# Fitting a minibinder to a DUF3788 protein

The starting design is a helical minibinder of 63 residues. It lays its first helix across the strands of its target, a DUF3788 domain-containing protein from Bacteroidota, while its second helix and its tail reach the loops on either side.

Target sequence: MDDISVFTDKTIIPDEETLSSGIGDTYPLWNDIKSYVYEHYPKATEEWKYPGAKYGWSFRVKDKKRVIIYLLPRENYFLAAMVFSPKATEMVLESPITDIIKDELRAARPYAEGRGIRIPVKNQKDVKDIKLLIDIKLAH

Starting binder: QDLYDELKDMLMQIVLFDPDLSFEQIVEPLRSMIKELKGDEIADRFSDEDLLEFVEQMDSENQ

Predicted complex (target, then binder):
Amino acid sequence: MDDISVFTDKTIIPDEETLSSGIGDTYPLWNDIKSYVYEHYPKATEEWKYPGAKYGWSFRVKDKKRVIIYLLPRENYFLAAMVFSPKATEMVLESPITDIIKDELRAARPYAEGRGIRIPVKNQKDVKDIKLLIDIKLAH
Amino acid sequence: QDLYDELKDMLMQIVLFDPDLSFEQIVEPLRSMIKELKGDEIADRFSDEDLLEFVEQMDSENQ
């Protein structure tokens, strides 16, 4: 899997047309996830960031203290990425989320901030678990 | 303390972007991200050893 954004030009902040062209048919899924965060935390903000040529443009939805979710654009899909505190990790492992996601979380190296996971979002079935993960993130 | 919080955020971004990197392999991307987001003057204040020590301190075993 290529770990670089489909959007690599530092001088061009992606807009909705560029995003839609880049991630293709998954664009409605990106918007569904973003809307879910705002529905549950209306004071959230969003931004595109360019952390360097190695990674390209990435998107995040955040509150004033932390990033809630990263959305990492790829060619015709995207990754949803989140960091879970130790307590939130326990809640995820106890939840009805698919075992594939739980196994990835268990394998992740634990840092002081928590454990990070990345979930490819390629079709509608991928969105349900991400919404449950957002619920857990916002609760903890 | 604000820079420290930013370094923690940068580390977690690298971990999310490339989860298979060893601690030693994180140092170069971390320096590059500091350069991009904070500028060369701030990035140059950290040796590679300083950045490695920071990464090692963020291991949950050291918390």
């Amino acid at each position: 899997m290529d770990d670089i954004s489909v959007f690599t030009d530092k001088t061009i902040i992606p807009d909705e047309e560029t995003l839609s062209s880049g991630i293709g048919d998954t664009y409605p899924l990106w918007n569904d996830i973003k809307s879910y965060v705002y529905e549950h935390y209306p004071k959230a903000t969003e931004e595109w960031k360019y952390p360097g040529a190695k990674y390209g443009w990435s998107f995040r939805v955040k509150d004033k203290k932390r990033v809630i979710i990263y959305l990492l654009p790829r060619e015709n899909y995207f990754l949803a990425a989140m960091v879970f505190s130790p307590k939130a990790t326990e809640m995820v492992l106890e939840s009805p989320i698919t075992d594939i996601i739980k196994d990835e979380l268990r394998a992740a190296r634990p840092y002081a901030e928590g454990r990070g996971i990345r979930i490819p979002v390629k079709n509608q079935k991928d969105v349900k678990d991400i919404k449950l993960l957002i619920d857990i993130k916002l609760a903890h | 303390q604000d820079l420290y919080d930013e370094l923690k955020d940068m580390l977690m971004q690298i971990v999310l972007f490339d989860p298979d990197l060893s601690f030693e392999q994180i140092v170069e991307p971390l320096r590059s991200m500091i350069k991009e987001l904070k500028g060369d003057e701030i990035a140059d204040r950290f040796s590679d050893e300083d950045l490695l020590e920071f990464v090692e301190q963020m291991d949950s075993e050291n918390q």

On that first helix, the binder's M12, L16 and F17 cover a largely nonpolar surface that includes the target's Y70, L72, A81 and V83. The binder's L11, V15 and F23 gather around the target's Y111, and its M33 and E36 meet the loop around the target's P51.

Every structure here is computed, and every verdict on binding comes from a prediction of the interface, not a measurement. Each mutant makes one change to the binder and is compared with the current lead, the best design up to that point.

## Polar positions in and after the first helix

What does D18E do in the loop after the first helix? It is predicted to stabilize the complex. The aspartate only grazes the target's R118, whereas glutamate lies against the target's K54 and Y55, forming a salt bridge with the lysine and a hydrogen bond with the tyrosine. The extra methylene probably brings the charge within reach of these partners. A salt bridge also appears between the binder's D9 and the target's R60. This mutant becomes the current lead.

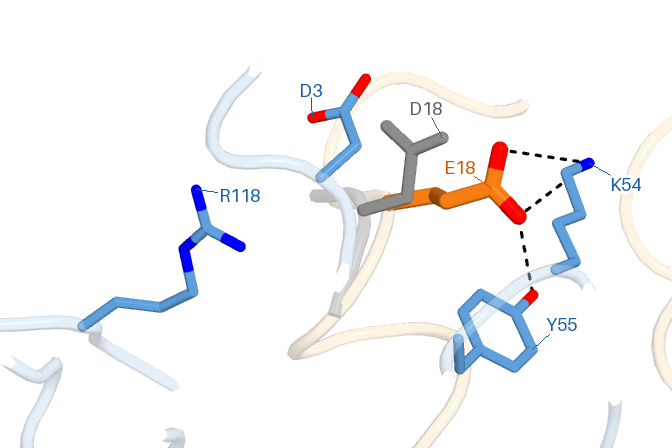
D18E near the target's K54, Y55 and R118, with the old side chain in gray, the new one in orange and target residues in blue. Dashes in these pictures mark polar contacts in a single prediction; the discussion ignores those that don't recur across predictions.

How does Q13D fare in the first helix? The mutant is predicted to bind better. Glutamine hydrogen-bonds to the target's R60 and rests on Y70. Aspartate stays on Y70, adds a hydrogen bond to it, and forms salt bridges with the target's K49 and R60, so a negative charge appears to suit this basic spot. Meanwhile the binder's D9 gives up R60, and its L37 shifts from the target's P51 to K49. Q13D joins D18E in the current lead.

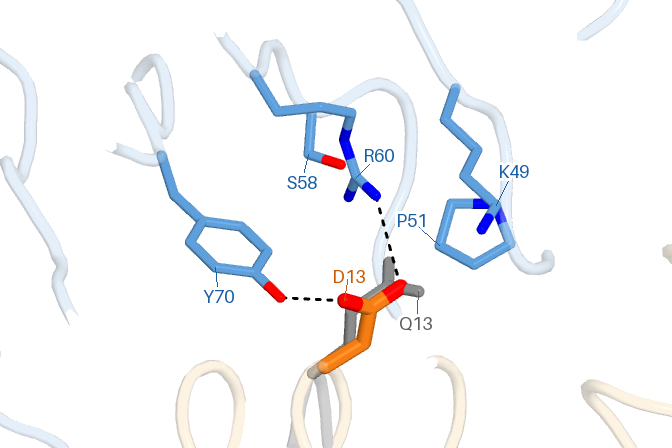
Q13D with the target's K49, R60 and Y70.

## Along the target's Y111 loop

What happens with M58Y, in the binder's fourth helix? This change is predicted to be harmful. Both residues make a backbone hydrogen bond with the target's A112, and tyrosine adds contact with E113. However, the binder's L11 loses the target's Y111, and its Q63 loses A112. The ring may gain its contact at its neighbors' expense, and methionine stays.

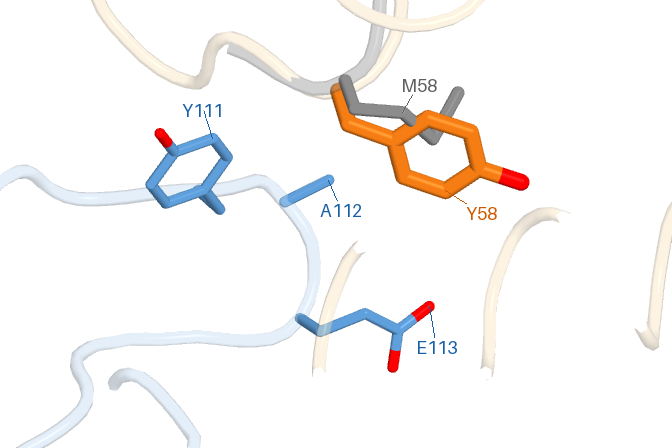
M58Y beside the target's Y111, A112 and E113.

And M12Y, back on the first helix? It is predicted to destabilize the complex severely. Like methionine, tyrosine touches the target's V83, Y111 and E113, and it adds hydrogen bonds to the backbone of E113 and G114. Yet the binder's D13, P19 and Q63 lose their packing against the target's Y70, R118 and A112, respectively. A rigid ring probably disturbs the binder's seating where a flexible chain can adapt, so the change is dropped.

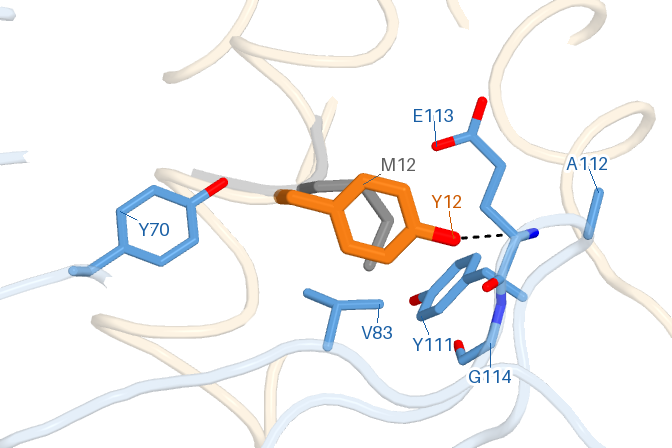
M12Y among the target's V83, Y111, E113 and G114.

## The loops on either flank

What comes of E36D in the second helix? The prediction is much worse binding. Glutamate forms a salt bridge with the target's K10 and lies along Y50, P51 and G52. Aspartate has the same charge but loses the bridge and only skims the loop. It seems too short for the job, and the current lead keeps glutamate.

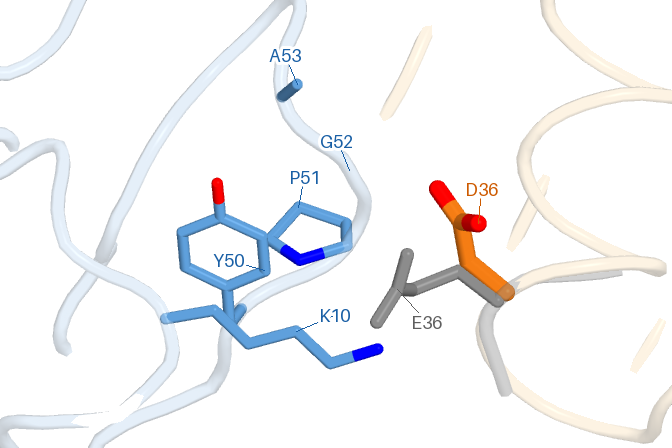
E36D with the target's K10, Y50, P51 and G52.

How about S60G in the binder's tail? It is predicted to be helpful. Serine rests on the target's P110 and Y111 and hydrogen-bonds to the P110 backbone through both its side chain and its own backbone. Glycine keeps only the backbone bond, so the contacts do not explain the gain. Perhaps its flexibility lets the tail settle with less strain. S60G is carried forward with D18E and Q13D.

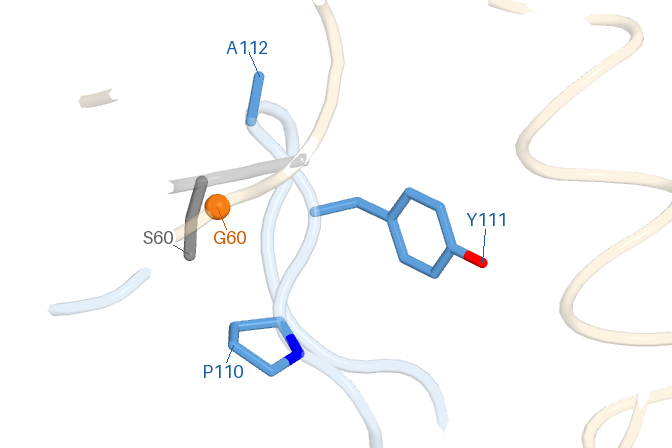
S60G against the target's P110, Y111 and A112.

## Around the rim

Does K8T, early in the first helix, make a difference? It is predicted to be harmless, with no clear gain. The lysine forms a salt bridge with the target's E113 in the starting design, but only brushes it in the current lead, so there may be little to lose. Threonine packs against E113, and the binder's M58 picks up contact with the target's A112. The change is not adopted.

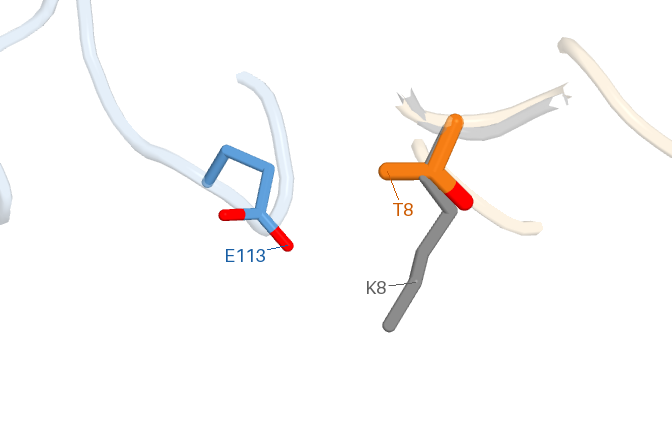
K8T next to the target's E113.

What about I14V on the same helix? Predicted binding stays about the same. Both side chains make only glancing contact with the target's Y55, so the missing methyl group probably matters little. Isoleucine remains.

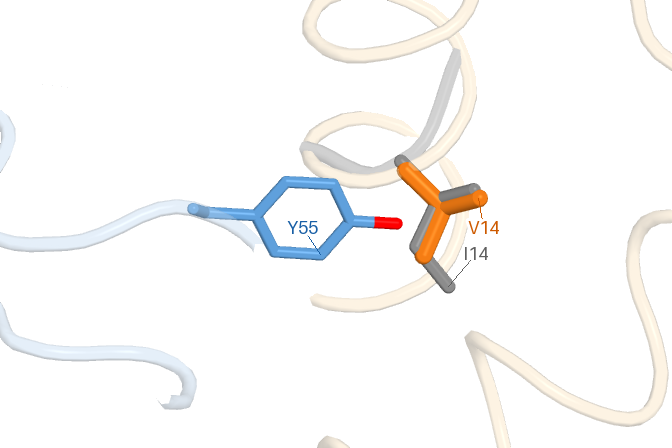
I14V near the target's Y55.

How does the second helix take F23M? The complex is predicted to be about as stable as before. Methionine lies against the target's R109 and Y111 just as phenylalanine does, suggesting that a sizable nonpolar group serves here with or without a ring. The current lead is unchanged.

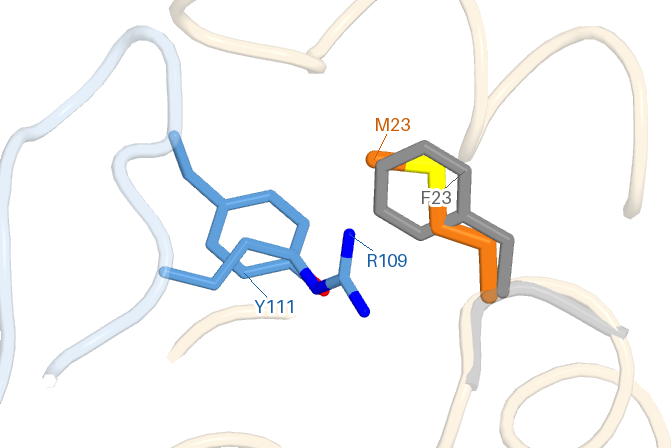
F23M with the target's R109 and Y111.

## The central strands and the Y111 loop

What does L16F do at the center of the interface? It is predicted to be very harmful. Leucine nestles among the target's Y70, A81, V83 and G116, with its backbone hydrogen-bonded to R118. Phenylalanine keeps these contacts and also presses on M82 and R118, while the binder's K8 and L37 gain some packing. But the binder's M12 loses the target's E113, and D13 loses both its hydrogen bond and its packing with Y70. The larger ring likely nudges the helix out of position, and leucine is kept.

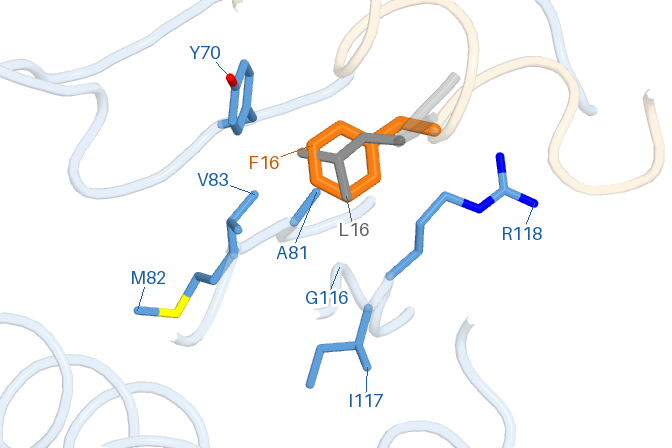
L16F among the target's Y70, A81, M82, V83, G116 and R118.

What is the effect of M58A? This mutant is predicted to bind worse and is set aside. The backbone hydrogen bond to the target's A112 survives, and the contacts offer no explanation. Since both a larger and a smaller residue fall short, methionine may help hold this end of the binder in shape.

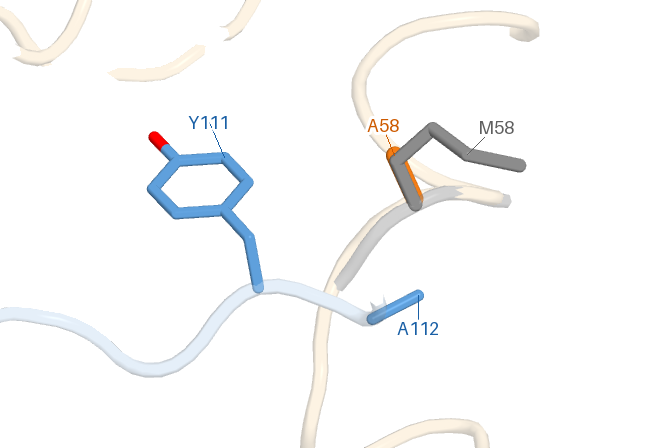
M58A beside the target's Y111 and A112.

Where does L11E leave the first helix? The complex is predicted to be far less stable. Leucine packs against the target's Y111, while glutamate hardly reaches it, and the binder's D13 also loses its packing on the target's Y70. A charged group is probably a poor replacement for nonpolar cover on an aromatic ring, so leucine stays.

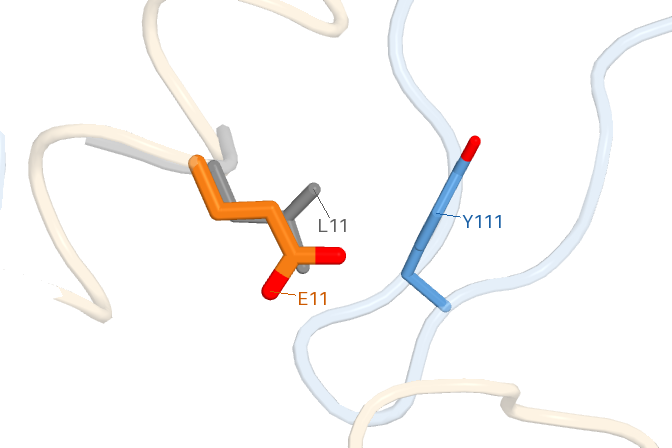
L11E next to the target's Y111.

## The target's K49 to Y55 stretch

How does E18W compare? Predicted binding is worse. Tryptophan still lies against the target's K54 and Y55, but without glutamate's salt bridge or hydrogen bond. The binder's M12 also loses the target's Y111, and D13 comes away from Y70. Taken with D18E, this suggests that the site rewards a charge with enough reach more than it rewards bulk. Glutamate is retained.

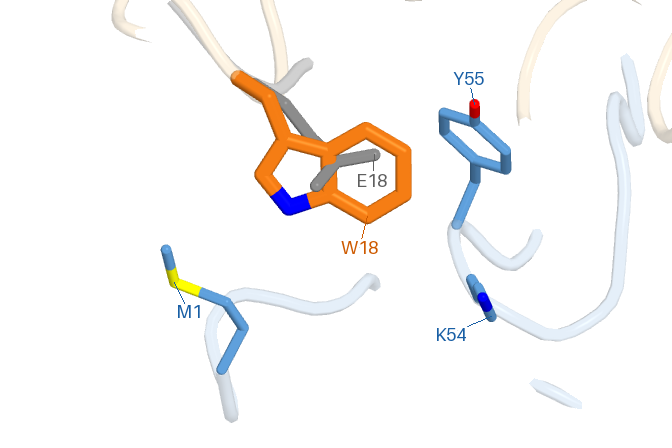
E18W with the target's K54 and Y55.

What follows from L37N in the second helix? It is predicted to destabilize the complex. Leucine leans on the target's K49, whereas the polar asparagine only brushes Y50, and the salt bridge between the binder's D13 and K49 disappears. Leucine, which is kept, may hold the lysine in place for that pairing.

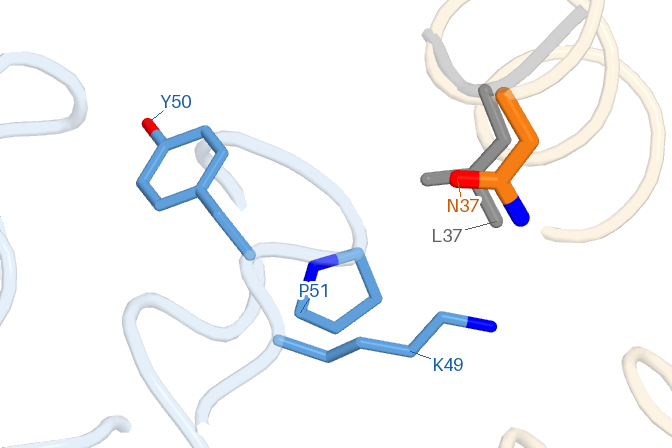
L37N near the target's K49, Y50 and P51.

And E36H, one position earlier? The change is predicted to be harmful, and it is not taken up. Histidine preserves the packing along the target's Y50, P51 and G52 and hydrogen-bonds to the Y50 backbone. It lacks the salt bridge to K10, though, and the binder's D13 loses its packing on the target's Y70. Aspartate keeps the charge and histidine keeps the loop contact, but the site appears to want both.

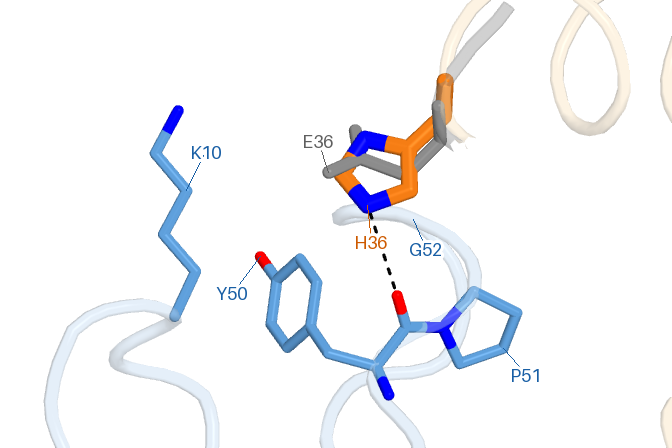
E36H with the target's K10, Y50, P51 and G52.

## Between the target's Y111 and its strands

What does V15W do in the first helix? The mutant is predicted to bind far worse. Valine rests on the target's Y111, while tryptophan also spreads over A81, V83, G116, I117 and R118. In exchange, the binder's D13, F17 and F23 lose their packing on the target's Y70, P51 and Y111, respectively. The indole likely wedges into space that L16 already uses and displaces the binder, so valine stays.

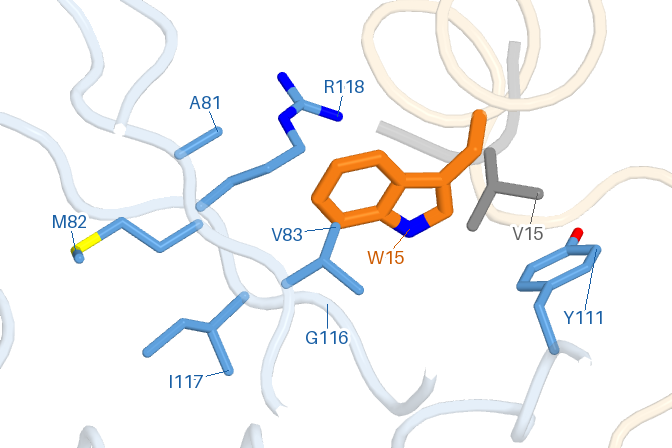
V15W among the target's A81, V83, Y111, G116, I117 and R118.

## What this target wants

The best design combines Q13D, D18E and S60G. It is predicted to bind far better than the starting design, and its modelled interface is a confident one.

Final binder: QDLYDELKDMLMDIVLFEPDLSFEQIVEPLRSMIKELKGDEIADRFSDEDLLEFVEQMDGENQ

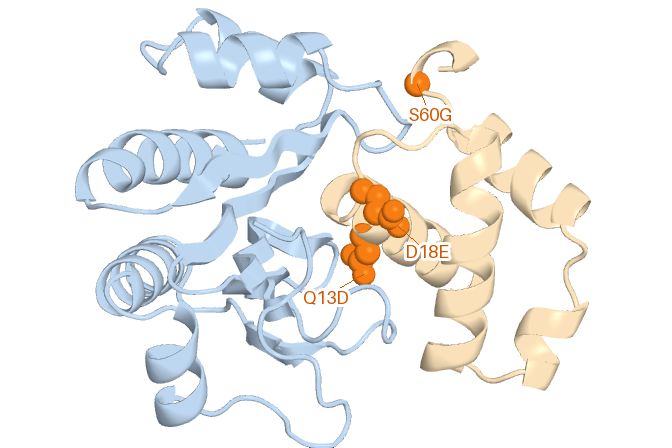
The final complex, with the target in pale blue, the binder in pale orange and the side chains that differ from the start as orange spheres.

The predictions favor a nonpolar first helix face of moderate bulk: the binder's L11 and V15 on the target's Y111, M12 between V83 and Y111, and L16 on the strands. The binder's F17 and M33 add cover around the target's P51 and Y55, though neither is varied here.

Around this core, they favor acids that reach the target's basic residues: the binder's D13 for K49 and R60, E18 for K54, and E36 for K10. Leucine is preferred at binder position 37, against the target's K49. Near the binder's end, which forms backbone hydrogen bonds with the target's P110 and A112, the preference is for methionine at 58 and glycine at 60. Binder positions 8, 14 and 23 tolerate the changes tried.

The predictions argue against aromatic rings at binder positions 12, 15 and 16, a negative charge at 11, a small polar residue at 37, and a shortened or uncharged side chain at 18 or 36. On this surface, extra contacts from one large residue tend to cost the binder its fit elsewhere.